Our target is the bacterial ATPase P, or possibly one domain of it: MIQLNIPGNADAVIKNVVFDMNGTIAEDGIITDSVVQLLNELSKKVNIYVITSDTFGTASESVKDLIKCKLYIIKGKNSAEKKKDIVYKLGYSETVVIGNGHNDYAMFKQGFIGIGIMGVEGLSLKAALHCDIIIGKIEDAINLLLKPKRLIATLRY

Our starting binder is a nanobody, numbered sequentially rather than by an antibody scheme: QVQLQESGGGLVQPGGSLRLSCSASGSKQPLFLMGWYRQALGKQRELVANIFETGTKYYIDSVKGRFTISRDNAKNMVYLQMNSLKPEDTAVYFCNADEDDDDNFELANDYWGQGTQVTVSS

Predicted complex (target, then binder):
Amino acid sequence: MIQLNIPGNADAVIKNVVFDMNGTIAEDGIITDSVVQLLNELSKKVNIYVITSDTFGTASESVKDLIKCKLYIIKGKNSAEKKKDIVYKLGYSETVVIGNGHNDYAMFKQGFIGIGIMGVEGLSLKAALHCDIIIGKIEDAINLLLKPKRLIATLRY
Amino acid sequence: QVQLQESGGGLVQPGGSLRLSCSASGSKQPLFLMGWYRQALGKQRELVANIFETGTKYYIDSVKGRFTISRDNAKNMVYLQMNSLKPEDTAVYFCNADEDDDDNFELANDYWGQGTQVTVSS
Repeated sequence: MIQLNIPGNADAVIKNVVFDMNGTIAEDGIITDSVVQLLNELSKKVNIYVITSDTFGTASESVKDLIKCKLYIIKGKNSAEKKKDIVYKLGYSETVVIGNGHNDYAMFKQGFIGIGIMGVEGLSLKAALHCDIIIGKIEDAINLLLKPKRLIATLRY
Repeated sequence: QVQLQESGGGLVQPGGSLRLSCSASGSKQPLFLMGWYRQALGKQRELVANIFETGTKYYIDSVKGRFTISRDNAKNMVYLQMNSLKPEDTAVYFCNADEDDDDNFELANDYWGQGTQVTVSS
């Protein structure tokens, strides 16, 4: 777990991190070695969950083989609501959510801290309206959690 | 196919205690997450408590310190000890389980019990 003592806020404990896959941890269906290494370092501290609609892509295989996490595959309609429901059932007040897409807006509203990734696919404006932090590189977002003083400095007064 | 069966509901006075039990049968995969939801008359179903296969627990604020969730992985049982019950705890309580799908990485099946009534009344 990660302990967060943010001045001006109640103390919090982060036990879960939920990542959307495409446009967040994967670019063009590929998860880089550096992201794999950082996610596996993060998995020593928190439970990692990855959400995707992609059943058979290269990124799904990399997650399955290389990263200590639970993979949620979402099929069909109402993807934003399904993402929100996953965050809710994991214990939303102890969960950080990280994504970029339009369909991430509902899970950003549900999670304790939302981190929007403004990378090569961009960050949906609808999703961004519900984020606490916007960051350009996924590696830097993972490092906010591995080096939580950075995260606290951003969220405090 | 996972089947969930709740027991232990009933009528109790305010300040009283109840212990809910849920047995899971038919699982061929580990039950990653088990827990309790409740639905009061005219309200939406809400999470009460969850417990992961690792023993990690989560509670909503209104039950913290009064309710204790536990599980017995050998028996595939989850329990909810409810102390200091209040009238606002009156609801149908549903057992929920999420099965860990080991090699498919598809969305795990989300299973529900039939529910057991808890009534807190003078």

Every structure and outcome here is a computed prediction, untested by experiment.

Consider the binder substitutions F52P, D100S and F105L. F52, in CDR2, packs against target L90; in CDR3, D100 pairs with target K70, and F105 lies against target K64, L71 and I73. Relative to the starting design, predicted affinity is neither raised nor lowered. Proline makes no steady contact, serine only grazes K70, and leucine rests on target F56, K64 and I73. The lost contacts may be dispensable here, or the changes may offset each other. We keep the start as our parent, the best design so far.

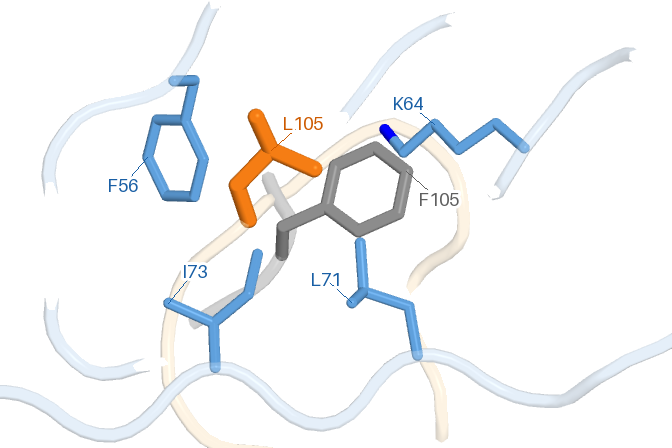
F105L near target F56, K64, L71 and I73, with the old binder overlaid on the new pose; old side chains are gray, new ones orange and target residues blue. Dashes in these pictures mark polar contacts in a single prediction; some don't hold up in repeat predictions, and the text doesn't count them.

Next come E99D and L107F, in CDR3. E99 brushes target K70, while L107 packs against target Y72 and hydrogen-bonds to I73, backbone to backbone. The predicted effect on binding is strongly unfavorable. No reliable pose emerges; perhaps the bulkier ring disturbs that backbone pairing.

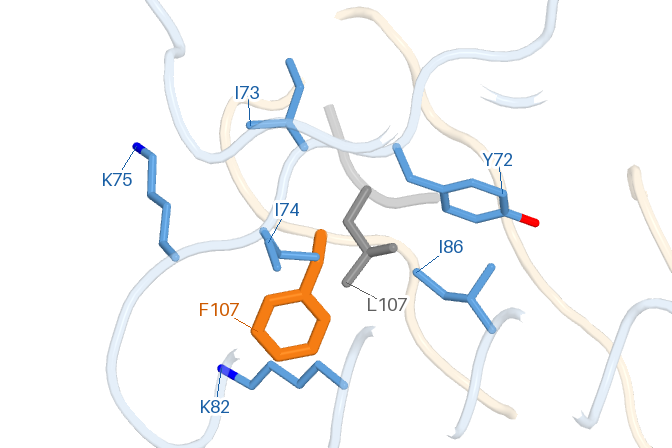
L107F near target Y72, I73 and K75.

Now take L33F with Y58H. L33, in CDR1, leans on target K89; Y58, in CDR2, covers target G91 and E94 and hydrogen-bonds to S93. This mutant shows far poorer predicted binding, with no trustworthy placement. Crowding beside K89 is one possibility, though we cannot separate the substitutions.

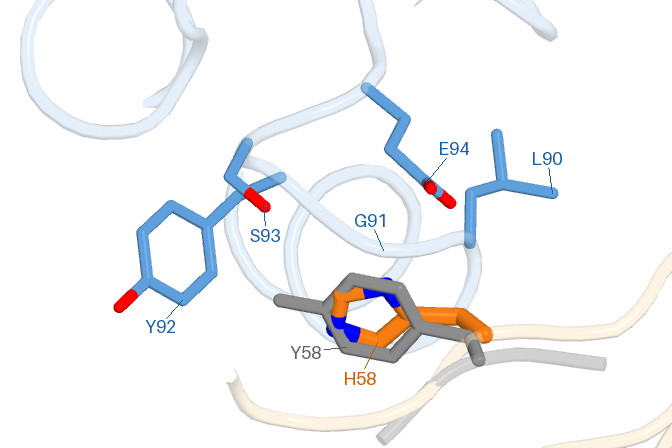
Y58H near target G91, S93 and E94.

Consider F32Y and Y58N. F32, in CDR1, rests on target Y49 and K70, and Y58 sits at target G91, S93 and E94. Predicted affinity is raised, and this mutant becomes the parent. Tyrosine keeps the ring's packing and adds a hydrogen bond to Y49, a plausible source of the gain, while asparagine only skims target K89, L90 and G91. The pose also shifts: binder L107 gains packing against Y49 and K70 but loses its backbone bond to I73, and binder E106 loses a salt bridge to target K75. Neither substitution can claim sole credit.

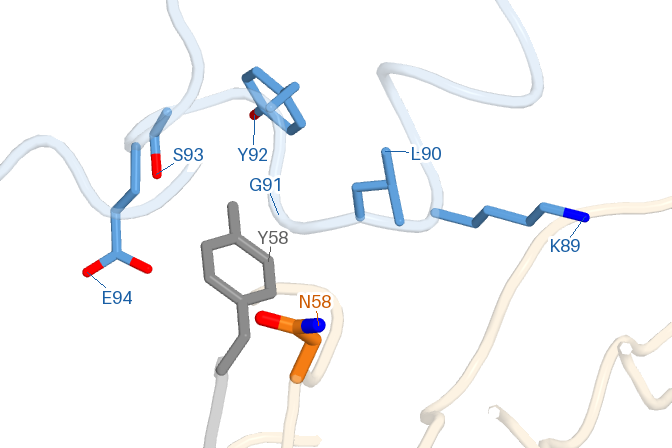
Y58N near target K89, L90, G91, S93 and E94.

On this parent we try L33V, F52N and D100T, whose original side chains meet target K89, L90 and K70, respectively. The computed effect on binding is heavily unfavorable. The complex is unresolved, possibly because two hydrophobic contacts and a charge pair are disturbed together.

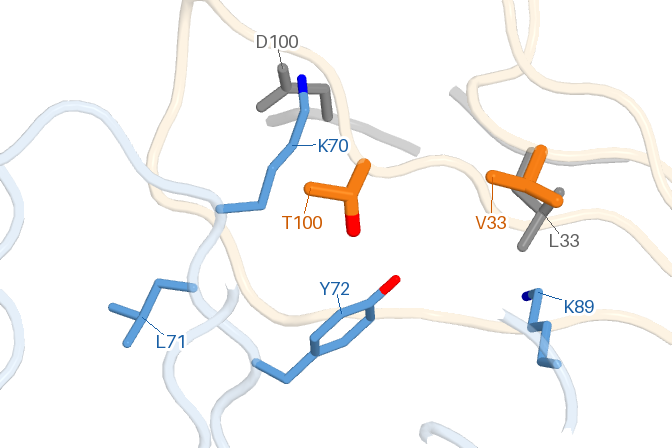
D100T and L33V near target K70, Y72 and K89.

Another mutant combines N58I, D98W and L107F. N58 skims target K89 through G91. D98, in CDR3, hydrogen-bonds to target Y72 and forms a salt bridge with K89. L107 now contacts target Y49, K70 and Y72, with a backbone bond to L71. Modelled binding is much poorer, and the pose uncertain. Tryptophan cannot supply aspartate's charge, and L107F is again a suspect.

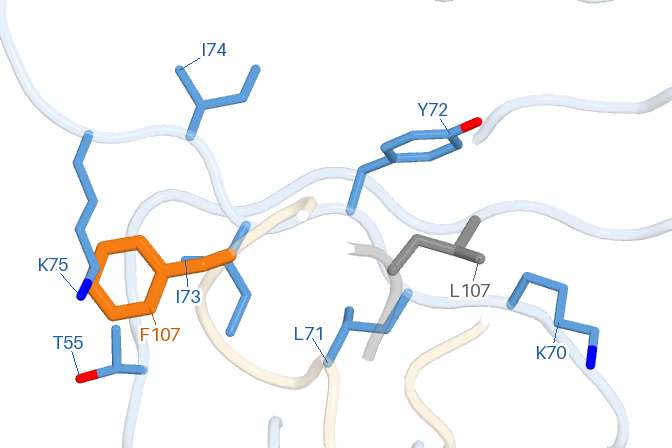
L107F near target K70 through I73, overlaid on the earlier pose.

Consider L33I, D100G and F105T, where the parent touches target K89, K70 and K64, respectively. Predicted affinity is lowered. Isoleucine grazes target Y72 and L90, glycine has no steady partner, and threonine scarcely reaches K64. In the shifted pose, binder D110 pairs with K89, but binder E106 and L107 lose packing. The thinner interface probably outweighs the added salt bridge.

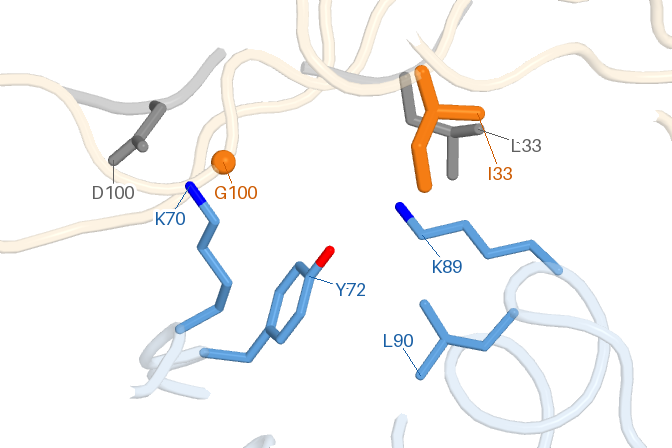
L33I and D100G near target K70, Y72, K89 and L90.

We turn to L33R, F52L and D98S. L33 and D98 both engage target K89, and F52 covers neighboring L90. The expected effect on binding is sharply unfavorable, and no dependable pose appears. Adding a positive charge beside a lysine while removing its acidic partner could well be repulsive.

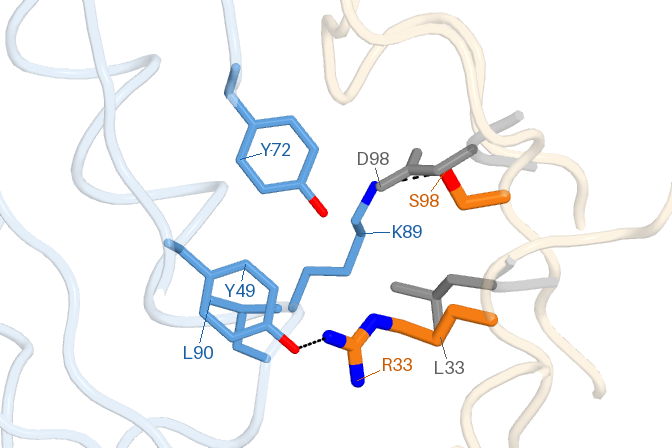
D98S and L33R near target Y72, K89 and L90.

Then we have N104Y and A108I, in CDR3. N104 brushes target K64, and A108 has no steady contact. This mutant shows poorer predicted binding. Tyrosine still only brushes K64, whereas isoleucine packs against target K70 and Y72 and bonds to L71 through its backbone. As the pose shifts, binder L107 trades target Y49 and K70 for I73. These contacts don't readily explain the decline.

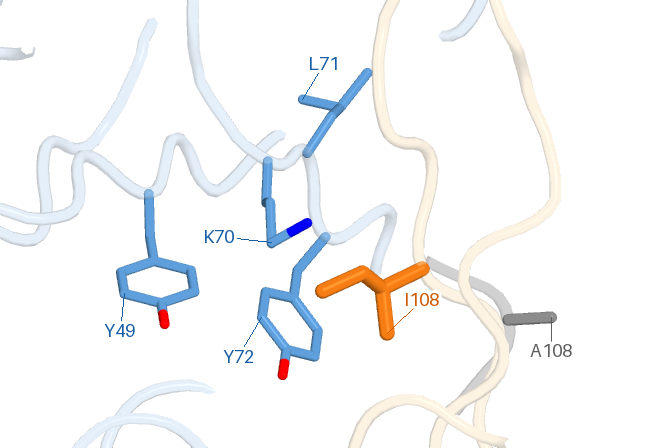
A108I near target K70, L71 and Y72.

Consider N50R and F105A. N50, in CDR2, hydrogen-bonds to the backbone of target K89, and F105 packs against target K64. Computed affinity is greatly lowered, with no convincing pose. Arginine may be too long for that bond, and it brings positive charge toward a lysine.

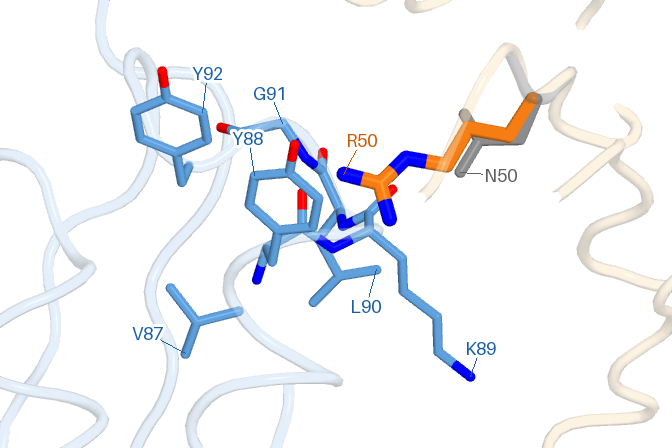
N50R near target Y88, K89 and L90, overlaid on the earlier pose.

Next are L33Y and N109Y. L33 sits against target K89, and N109, in CDR3, against target Y72. The predicted effect on binding is very unfavorable. The binder finds no settled position, perhaps because there is too little room for the added rings.

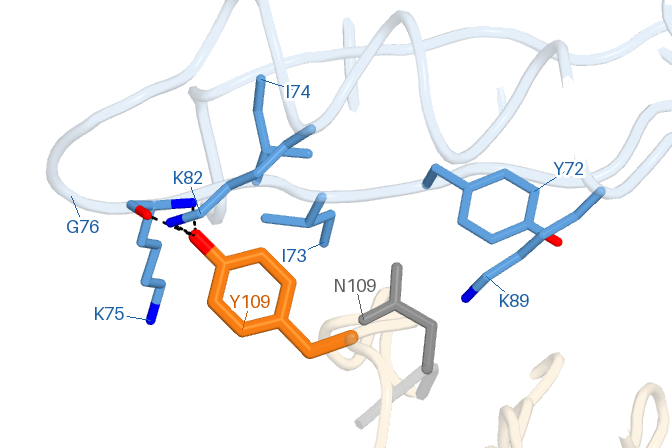
N109Y near target Y72, I73 and K89.

Take Y32Q with N58S. Y32 hydrogen-bonds to target Y49 and packs against both Y49 and K70; N58 lightly touches target K89 through G91. Modelled binding is far poorer, without a credible pose. Glutamine can form hydrogen bonds, but presumably misses the ring's broad packing surface.

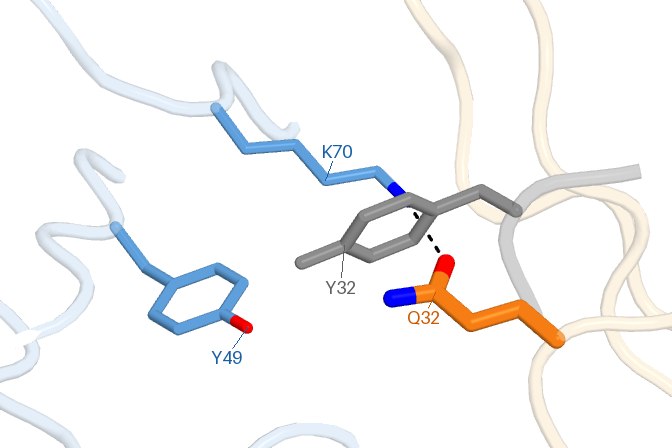
Y32Q near target Y49 and K70.

Consider F52I, D98N and N109H. F52 meets target L90, D98 links target Y72 and K89, and N109 also touches Y72. Expected affinity drops steeply, and the placement is unreliable. Asparagine keeps aspartate's shape without its charge, which hints that the salt bridge matters, although the other substitutions could be responsible.

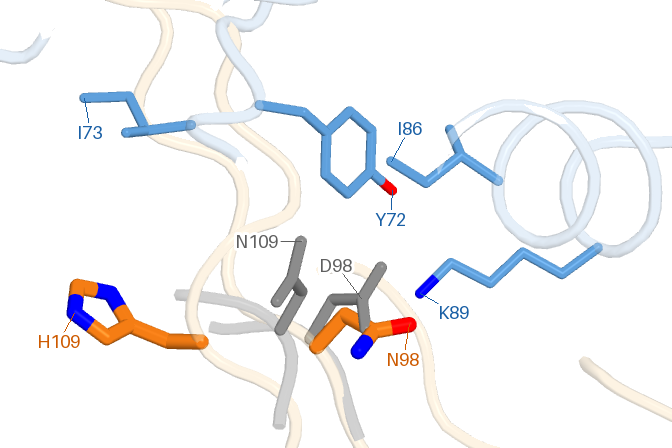
D98N and N109H near target Y72 and K89, overlaid on the earlier pose.

Now we pair L33E with N109Y, changing the residues against target K89 and Y72. The computed effect on binding is strongly unfavorable, with no secure pose. Glutamate might seem a natural partner for lysine, but leucine probably serves the greasy stem of K89, and binder D98 already answers its charge. N109Y could also be to blame.

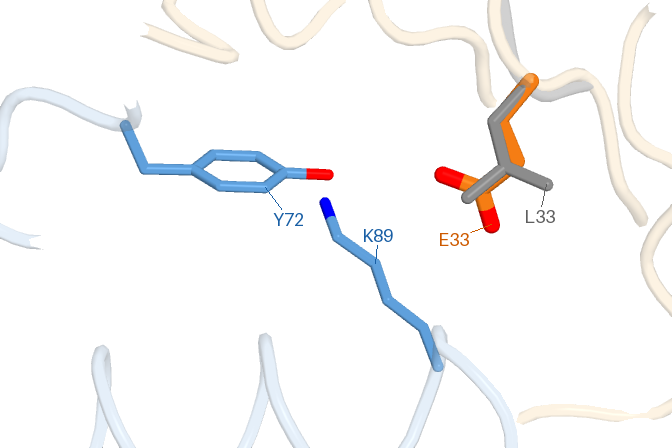
L33E near target Y72 and K89, overlaid on the earlier pose.

Here are Y32H and N109Q, at the contacts with target Y49 and K70, and with target Y72, respectively. This mutant shows much poorer predicted binding and no clear pose. Both changes look modest, but histidine's smaller, more polar ring may be an inadequate stand-in for tyrosine.

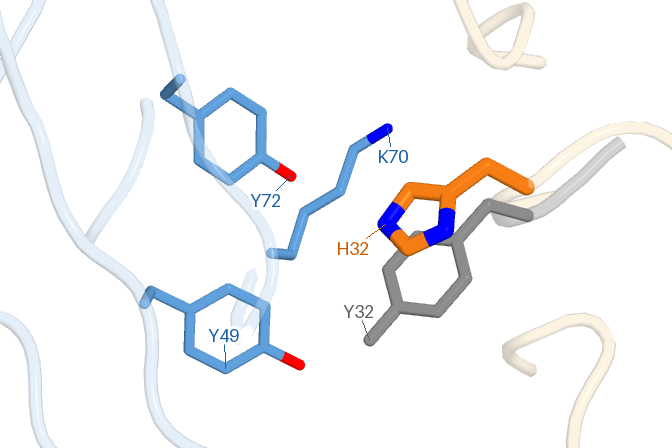
Y32H near target Y49, K70 and Y72.

Consider N50Y and E106D. N50 bonds to the backbone of target K89, while E106, in CDR3, packs against target L71 and I73. Predicted affinity falls a long way, leaving the arrangement undetermined. Like arginine, tyrosine may be too large to replace asparagine so near the target's backbone.

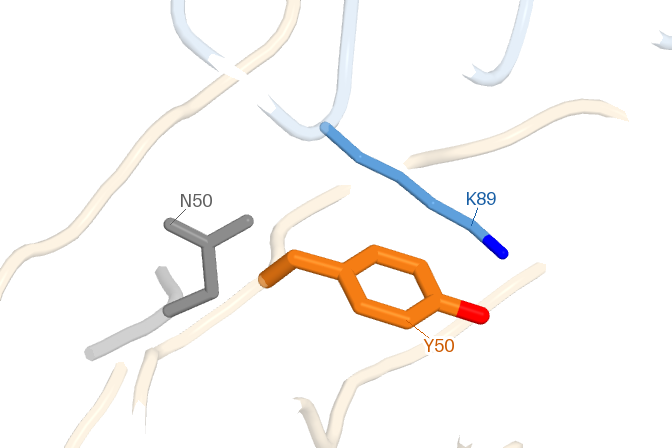
N50Y near target K89.

We move to Y32D, D98R and D100E. Y32 lies on target Y49 and K70, D98 holds target Y72 and K89, and D100 pairs with K70. The modelled effect on binding is severely unfavorable. No believable pose results, plausibly because the ring is gone and arginine turns attraction to K89 into repulsion.

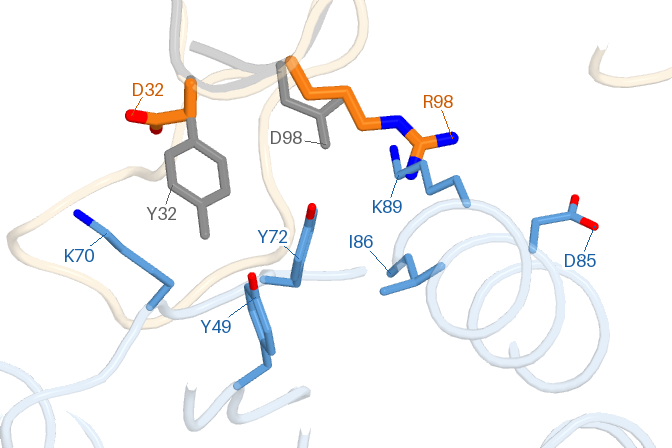
D98R and Y32D near target Y49, K70, Y72 and K89, overlaid on the earlier pose.

Take F105P, E106S and A108I, all in CDR3. F105 rests on target K64, E106 on target L71 and I73, and A108 has no steady partner. This mutant shows far better predicted binding and becomes the parent. Proline only grazes target K70. Serine packs against target C69 and hydrogen-bonds to its backbone, while isoleucine covers target K70 and Y72, and both form backbone bonds with L71. The pose shifts, costing binder D100 and L107 some packing but letting binder N104 hydrogen-bond to target S60 and lie against K64. A108I made the same contacts in a mutant that fared worse, so the gain probably depends on context, with proline and serine perhaps shaping the loop to fit the target's strand.

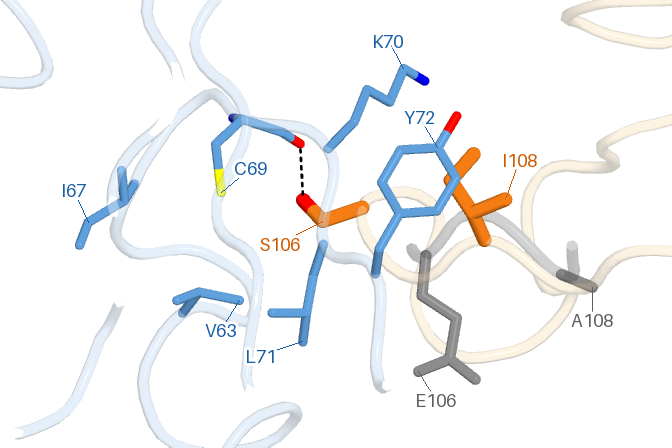
E106S and A108I near target C69, K70, L71 and Y72, with the old binder overlaid on the new pose.

That is our best design overall. It carries F32Y, Y58N, F105P, E106S and A108I, has a confidently modelled interface, and is predicted to bind far better than the start: QVQLQESGGGLVQPGGSLRLSCSASGSKQPLYLMGWYRQALGKQRELVANIFETGTKNYIDSVKGRFTISRDNAKNMVYLQMNSLKPEDTAVYFCNADEDDDDNPSLINDYWGQGTQVTVSS

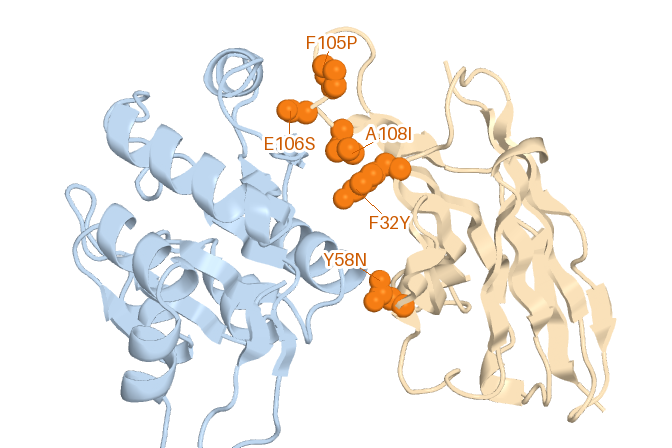
The final complex, with the target pale blue, the binder pale orange and the side chains that differ from the start as orange spheres.

So what does this target want? Along its K70 to I73 strand, the predictions favor backbone pairing from a CDR3 with proline at 105, a small polar residue at 106 and aliphatic side chains at 107 and 108, with binder N104 reaching the helix at target S60. They favor tyrosine at binder position 32 against target Y49 and K70. Around target K89, they favor leucine at 33 for packing, aspartate at 98 for charge, and asparagines at 50 and 58 for backbone hydrogen bonds. Binder F52 and D100 add contacts with target L90 and K70, though one mutant lost both without a predicted penalty.

Because substitutions always came in groups, the cautions are inferences: the predictions disfavor positive charge near target K89, replacing binder L33 or D98, smaller polar residues at 32, and bulky rings at 50, 107 or 109.